Client: The target is an EVE domain-containing protein from Streptosporangiaceae: MRYWLMTWNPRTFQLDELRQSGGTLEDWRVRRFWRELSAGDKFVLWRTGRGGIAAVGSITGEAEFKDPPAPEHWTEKSDRAWFVPLVIDSWHDRVIPFKTLRDDERLEGMMFRQMPGGKNPHPLTEDHWNAFMSYL

The starting minibinder is: MKRKKMTEEQFIRMLRRKAARYERLLPRARERHKRRGTPPEEAAEAIASVIEAVGRLFARLIPRFLREQAQ

Co-folded model of the target and the binder:
């Protein structure tokens, strides 16, 4: 079992509208590690910008190269891309400034702190995961 | 705030579509763990955790739908 951080930019995906429509988040775009993401892995969804944890969830299958599911919620035109199937375990609305991550010694060595605009997903060690969970 | 309430038929259809999706995903996930040589106990735990997570999703969706119908 592995742990992942995935970023969500509210300017590029309308997550609140999806949730308000009664929809569920079932897939997420990934640009790396599509062959390493496995059913049973865990992820945290990080809101970019002001920072914070929006959700915690589980990977439910292998990534597939396909047309974007839920295309009405992406704010940009969408080409085929890698999407990993997932399920949300819990929704959160915890605002956490990025400075908090940069100052947390438990997150030492985490590449996301150096390149927060990097490609999804970001692998986490178990210690990184425990740090993110402690913020909840 | 929701823009539109689902009918009961729409809700049941949505649940059936999700269930059908997981019927396809779970066997593939088992086969991939086997091809990768995942230890059998570890693979079984991974699949069980997915089933539990999906079950919790369904358990949340039904009461949410019923509350929205009462409003």
């Amino acid at each position: 079992m592995r742990y992942w951080l995935m970023t969500w930019n509210p300017r590029t995906f309308q997550l609140d509208e999806l949730r308000q429509s009664g929809g569920t988040l079932e897939d997420w775009r990934v640009r790396r590690f599509w062959r390493e993401l496995s059913a049973g892995d865990k992820f945290v969804l990080w809101r970019t910008g002001r920072g914070g944890i929006a959700a915690v969830g589980s990977i439910t299958g292998e990534a597939e190269f396909k047309d974007p599911p839920a295309p009405e919620h992406w704010t940009e035109k969408s080409d085929r891309a890698w999407f990993v199937p997932l399920v949300i375990d819990s929704w959160h609305d915890r605002v956490i400034p990025f400075k908090t991550l940069r100052d947390d010694e438990r997150l030492e060595g985490m590449m996301f702190r150096q390149m927060p605009g990097g490609k999804n997903p970001h692998p986490l060690t178990e210690d990184h995961w425990n740090a993110f969970m402690s913020y909840l | 705030m929701k823009r539109k309430k689902m009918t009961e038929e729409q809700f049941i259809r949505m649940l059936r579509r999700k269930a059908a999706r997981y019927e396809r995903l779970l066997p593939r996930a088992r086969e991939r763990h086997k091809r990768r040589g995942t230890p059998p106990e570890e693979a079984a735990e991974a699949i069980a955790s997915v089933i539990e997570a999906v079950g919790r999703l369904f358990a949340r969706l039904i009461p949410r739908f019923l509350r929205e119908q009462a409003q």

Consultant: All structures and binding effects here are computational predictions, not experimental measurements.

Client: The first variant changes the binder by R3F, R56H and R60Q. Arg3 grazes target Gln20, Arg56 forms a salt bridge with target Asp89, and Arg60 hydrogen-bonds to the target backbone at Ile88 and Asp89. Is binding predicted to improve?

Consultant: No, it drops sharply. His56 only brushes target Asp89, and the other new residues make no lasting contact. Losing both arginines beside that acid probably loosens the binder's second helix.

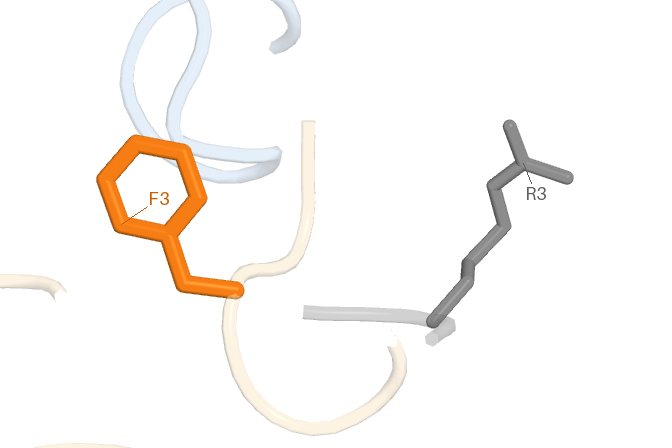
R3F, with no target residue near enough to draw; close-ups show old side chains gray, new ones orange and target residues blue. Throughout, dashed lines are the polar contacts of just the one model drawn; only those that persist from model to model count as bonds in the text.

Client: Are K2N, K18N and L25N expected to increase affinity? Lys2 has no steady contact, Lys18 engages target Thr24 and Glu26, and Leu25 rests on target Pro85.

Consultant: No, a large decrease is expected, with no reliable bound structure. Asparagine probably replaces neither the charge nor the nonpolar packing.

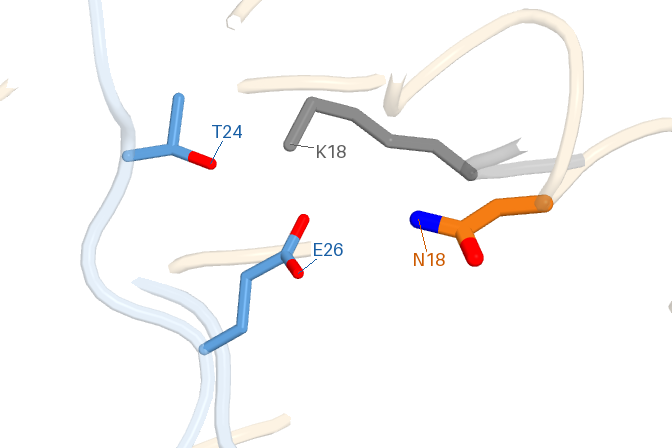
K18N overlaid beside target Thr24 and Glu26.

Client: Arg32 bonds to target Glu62 and the backbone of target Arg35, while Ala46 skims target Ala39 and Gly40. Would R32T with A46D make binding worse or better?

Consultant: Much worse, in the prediction, and the placement is uncertain. Threonine may be too short, and aspartate may bury a charge.

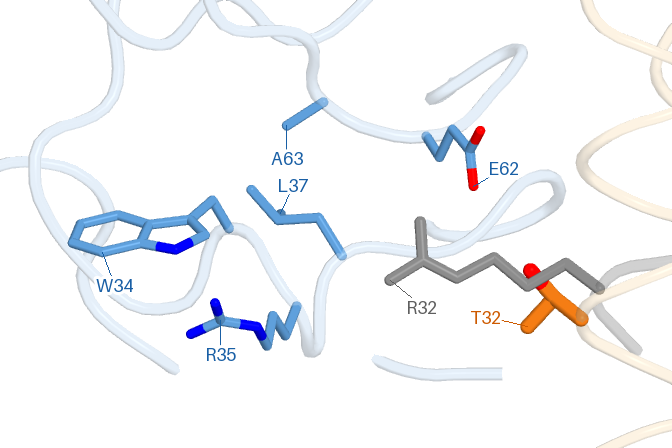
R32T overlaid near target Arg35 and Glu62.

Client: What about R32L with L61T, where Leu61 lies against target Thr24? Is binding modelled as less or more avid?

Consultant: Far less avid, without a convincing complex. Leucine's side chain cannot hydrogen-bond at position 32, which may matter.

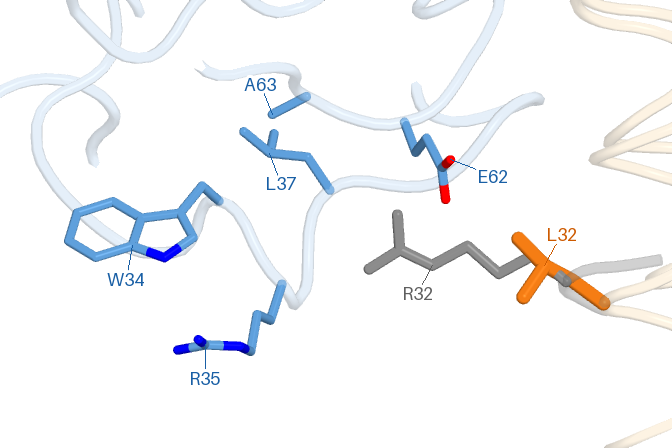
R32L overlaid near target Arg35 and Glu62.

Client: Are M1T, K2L, R21M and L25S predicted to strengthen or weaken binding? Met1 grazes target Gln20, Lys2 is free, Arg21 pairs with target Glu26 and Asp27, and Leu25 covers target Pro85.

Consultant: To weaken it greatly, leaving no dependable pose. The first helix presumably misses its salt bridges and nonpolar packing.

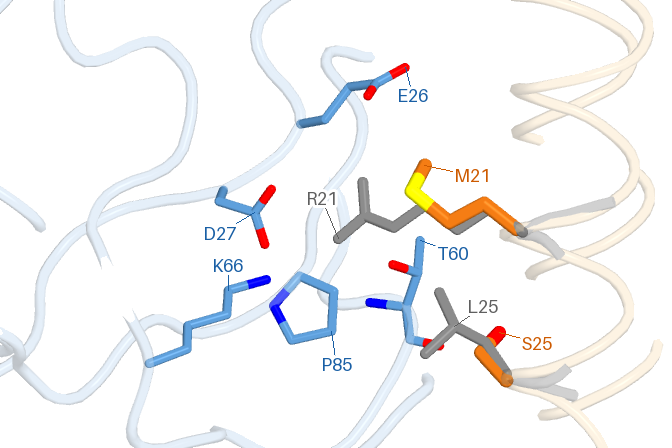
R21M and L25S overlaid near target Glu26, Asp27 and Pro85.

Client: R32Q and R56P replace the arginines paired with target Glu62 and Asp89. Is affinity computed to be lost?

Consultant: Yes, heavily, and the docking is uncertain. Proline could disrupt the second helix, though the two effects aren't separated.

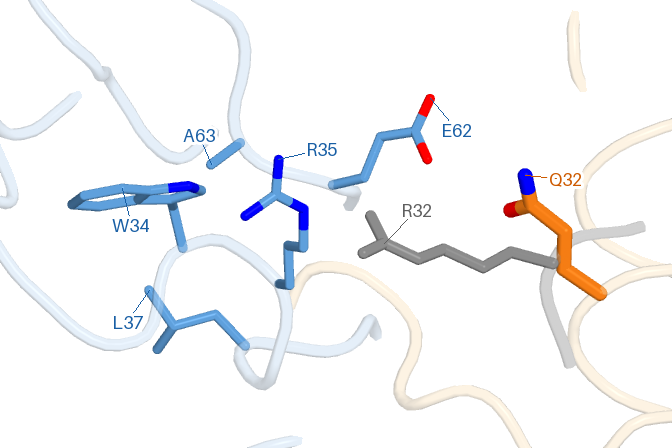
R32Q overlaid near target Arg35, Leu37 and Glu62.

Client: Tyr22 sits on target Thr60, Glu23 has no steady partner, and Leu57 meets target Val87. Should Y22F, E23P and L57Y enhance binding?

Consultant: No, predicted binding falls steeply, with no trustworthy arrangement. A proline within the first helix is again a plausible cause.

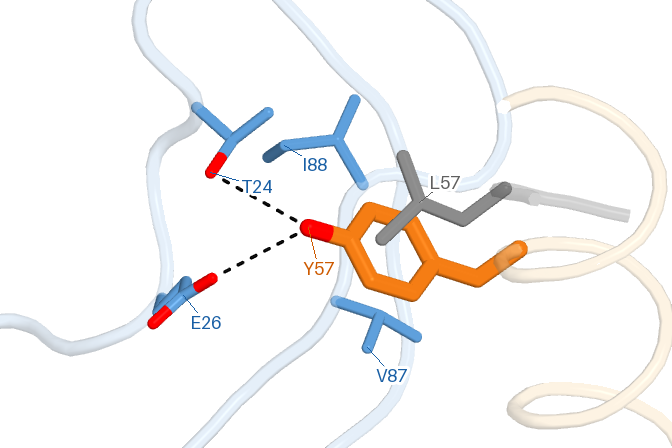
L57Y with target Thr24, Glu26 and Val87.

Client: Is higher affinity expected from M1L, K2L, R21E and R35L? Arg21 holds target Glu26 and Asp27, Met1 and Arg35 brush target Gln20 and Glu62 respectively, and Lys2 is free.

Consultant: No, a large decrease is expected, and no clear pose emerges. Glu21 would probably repel the acids that arginine attracts.

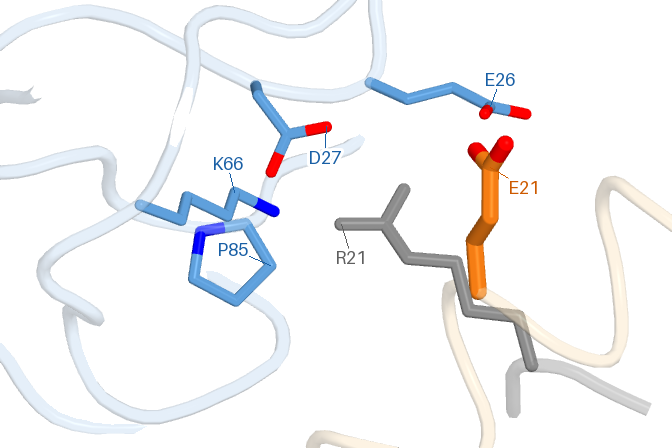
R21E overlaid near target Glu26 and Asp27.

Client: Would R35Y, V50Y and L57A be worse or better? Arg35 skims target Glu62, Val50 nestles against target Ala39 and Thr60, and Leu57 covers target Val87.

Consultant: Much worse by prediction, with the binding mode unresolved. Tyr50 may crowd the surface while Ala57 leaves a gap.

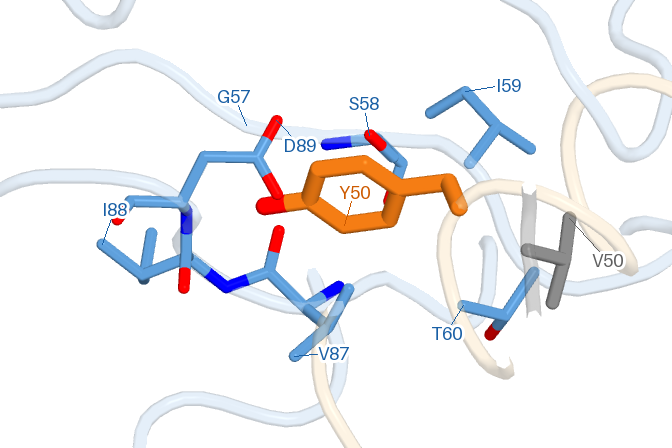
V50Y overlaid near target Ser58, Thr60 and Val87.

Client: Take P27K, R32Q and R64Q. Pro27 has no steady contact, Arg32 pairs with target Glu62, and Arg64 bonds to the backbone of target Gly22. Less or more avid?

Consultant: More avid in the model, so this replaces the starting design as the running best. Gln32 hydrogen-bonds to the target backbone at Leu37 and Ala39 and rests against target Ser38 and Glu62. Gln64 only grazes target Gly22. Lys27 finds no partner, but removing proline may steady the helix. The earlier R32Q variant may have suffered from its accompanying proline, although no change is isolated.

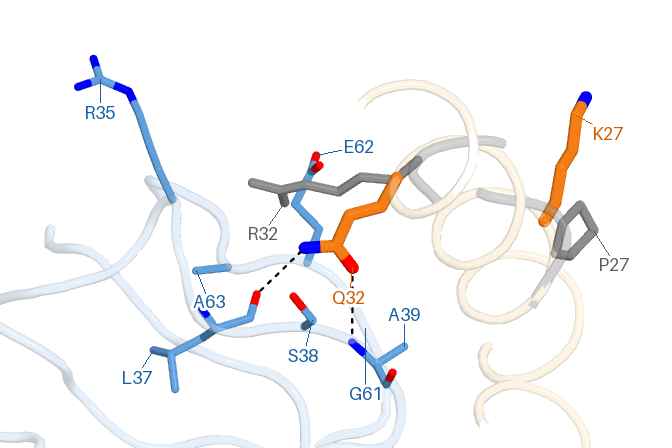
R32Q and P27K with target Leu37, Ser38, Ala39 and Glu62.

Client: On that design, do R3S, K18R, Q32E and R56Y strengthen or weaken binding? Arg3 touches target Ser21, Lys18 and Arg56 pair with target Glu26 and Asp89, and Gln32 has those backbone bonds.

Consultant: They are predicted to weaken it greatly, with no reliable placement. Glu32 would lack the amide's hydrogen-bond donor and face target Glu62, a likely penalty.

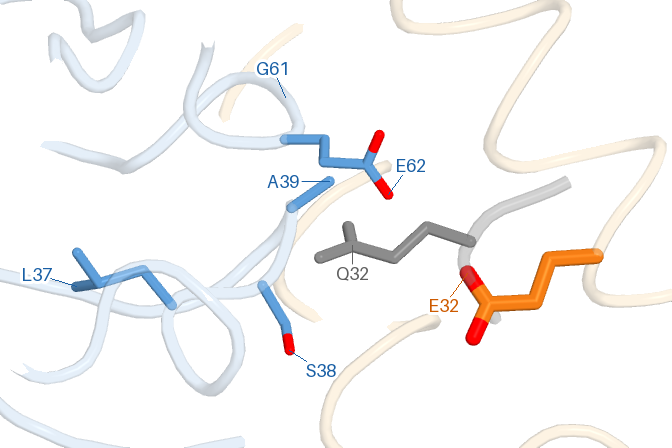
Q32E overlaid near target Leu37, Ala39 and Glu62.

Client: Do L25F, A29T and V50I cost affinity? Leu25 meets target Pro85, Ala29 grazes target Ala39, and Val50 contacts target Ala39 and Thr60.

Consultant: Yes, a great deal of predicted affinity, and the complex is uncertain. All three add bulk, perhaps where there is little room.

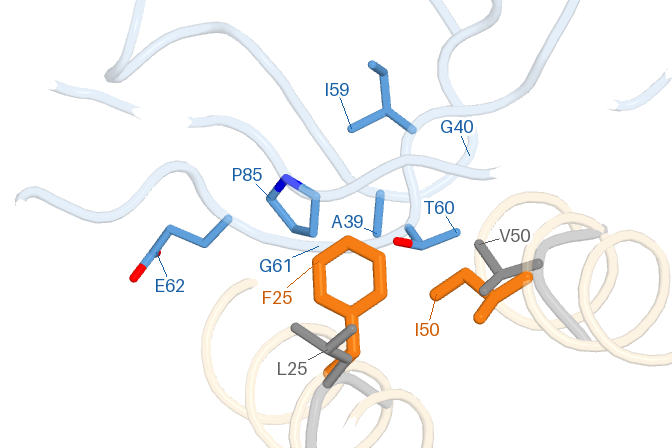
L25F and V50I overlaid near target Ala39, Thr60 and Pro85.

Client: Do L26I, A29G, L57F and A59G enhance binding? Leu26 and Ala59 have no steady contact, Ala29 skims target Ala39, and Leu57 rests on target Val87.

Consultant: Yes, predicted binding improves, and this becomes the running best. Phe57 spans target Thr24 and Val87, Ile26 brushes target Thr60, and Gly29 still skims target Ala39. The broader ring plausibly helps, though it isn't tested alone.

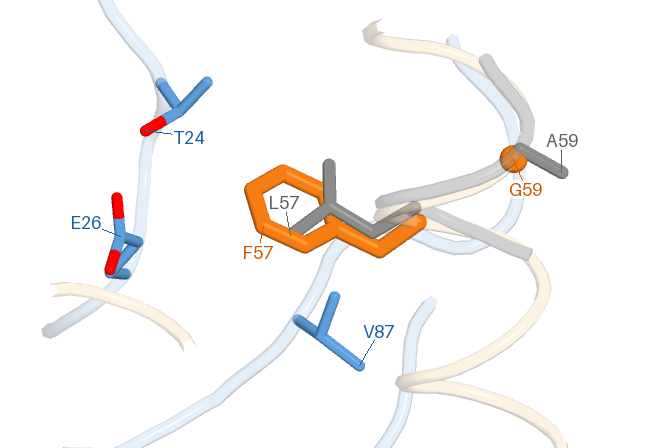
L57F and A59G with target Thr24, Glu26 and Val87.

Client: Neither Ile62 nor Pro63 holds a contact with the target. Are I62T and P63R expected to increase affinity?

Consultant: Yes, an increase is expected, and both carry into the running best. Neither new residue engages the target, but binder Tyr22 gains a hydrogen bond to target Glu26 and packing on target Val87, while Phe57 also reaches Glu26. Gln32 loses its bond to target Ala39. Removing proline may let the second helix settle, but that is only an inference.

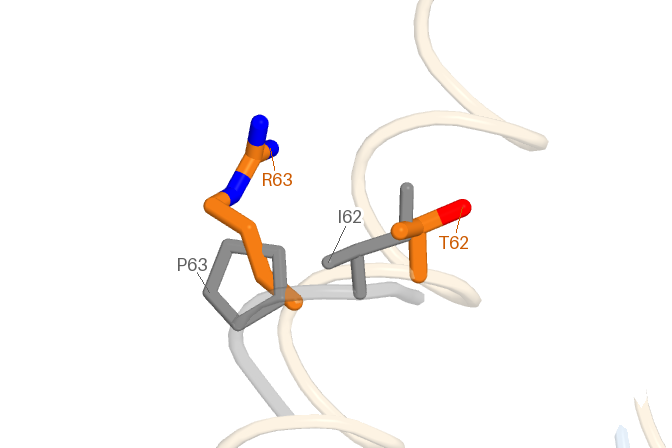
I62T and P63R, with no target residue near enough to draw.

Client: Would R3Y, R21A, R24Q and E42I be worse or better? Arg3 grazes target Ser21 and Gly22, Arg21 pairs with target Glu26 and Asp27, Arg24 is free, and Glu42 bonds to the backbone of target Met1.

Consultant: Much worse, as computed. Tyr3 gains a hydrogen bond to the backbone of target Gly22, but Ala21 and Ile42 lose their contacts. The missing salt bridges probably outweigh the gain.

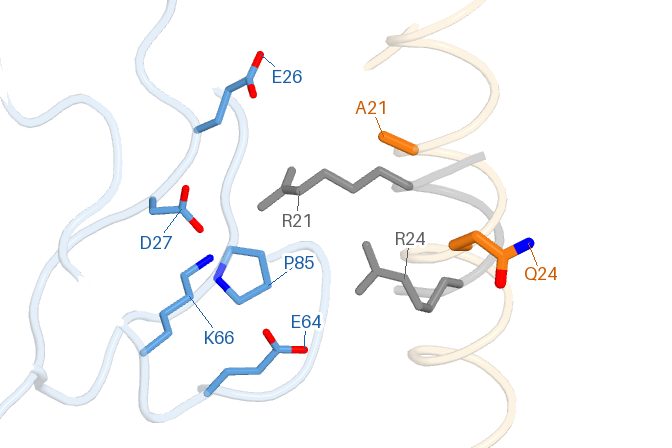
R21A and R24Q with target Glu26, Asp27 and Lys66.

Client: Is binding less or more avid with R24V, Q32M and R35V? Arg24 is free, Gln32 bonds to the backbone of target Leu37, and Arg35 now pairs with target Glu62.

Consultant: Far less avid by prediction, with no settled pose. Nonpolar side chains cannot keep those bonds, and valines may destabilize the helix.

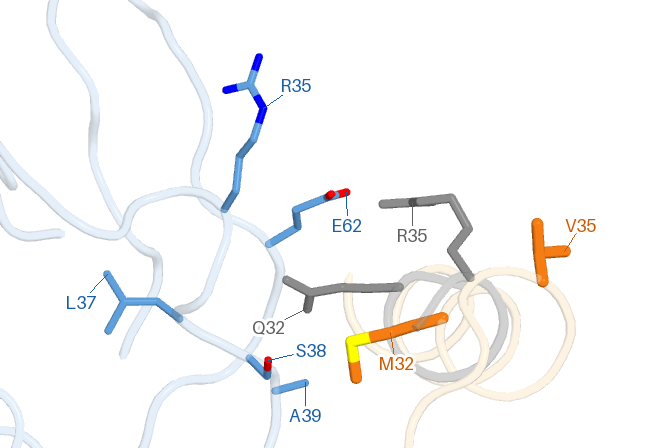
Q32M and R35V overlaid near target Leu37, Ser38 and Glu62.

Client: Arg36 hydrogen-bonds to target Arg35, Glu36 and Ser38, and Phe57 covers target Thr24, Glu26 and Val87. Do R36K and F57W strengthen or weaken binding?

Consultant: They are predicted to weaken it greatly. Lys36 misses target Arg35, Trp57 leaves target Val87, and Tyr22 loses its bond to target Glu26. Lysine offers fewer donors, and tryptophan may be too large.

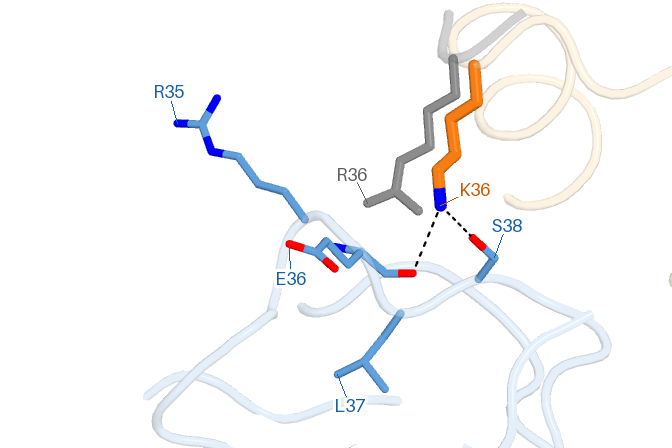
R36K with target Arg35, Glu36 and Ser38.

Client: Which design is best overall?

Consultant: The one combining L26I, P27K, A29G, R32Q, L57F, A59G, I62T, P63R and R64Q. It is predicted to bind far better than the start, with a confidently modelled interface: MKRKKMTEEQFIRMLRRKAARYERLIKRGREQHKRRGTPPEEAAEAIASVIEAVGRFFGRLTRQFLREQAQ

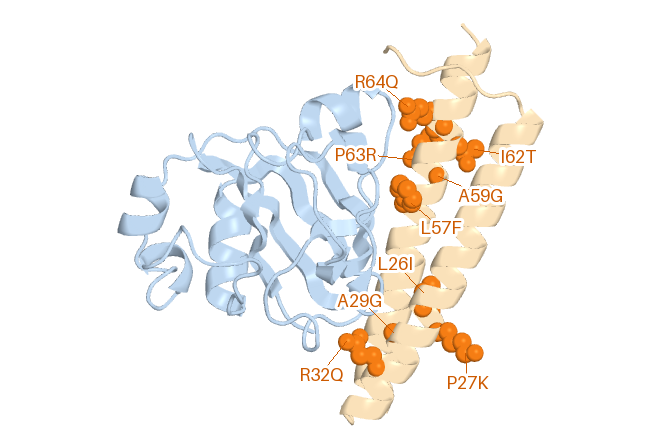
The final complex, with the target pale blue, the binder pale orange and changed side chains as orange spheres.

Client: What does this target want from a binder?

Consultant: The predictions favor positive side chains facing its acids: binder Lys18 and Arg21 at target Glu26 and Asp27, and binder Arg28 and Arg35 at target Glu62 and Glu64. They favor hydrogen-bond donors, binder Gln32, His33 and Arg36, along the target loop from Arg35 to Ala39, and binder Arg60 at the backbone of target Ile88.

Packing calls for fitted shapes: binder Leu25 on target Pro85, Val50 on target Ala39 and Thr60, and Tyr22 and Phe57 around target Val87. Since changes always come in groups, individual preferences remain tentative. Still, the predictions argue against prolines within the helices, acids at binder positions 21 and 32, stripping the arginines at 21, 56 and 60, and side chains bulkier than these at 25, 50 and 57.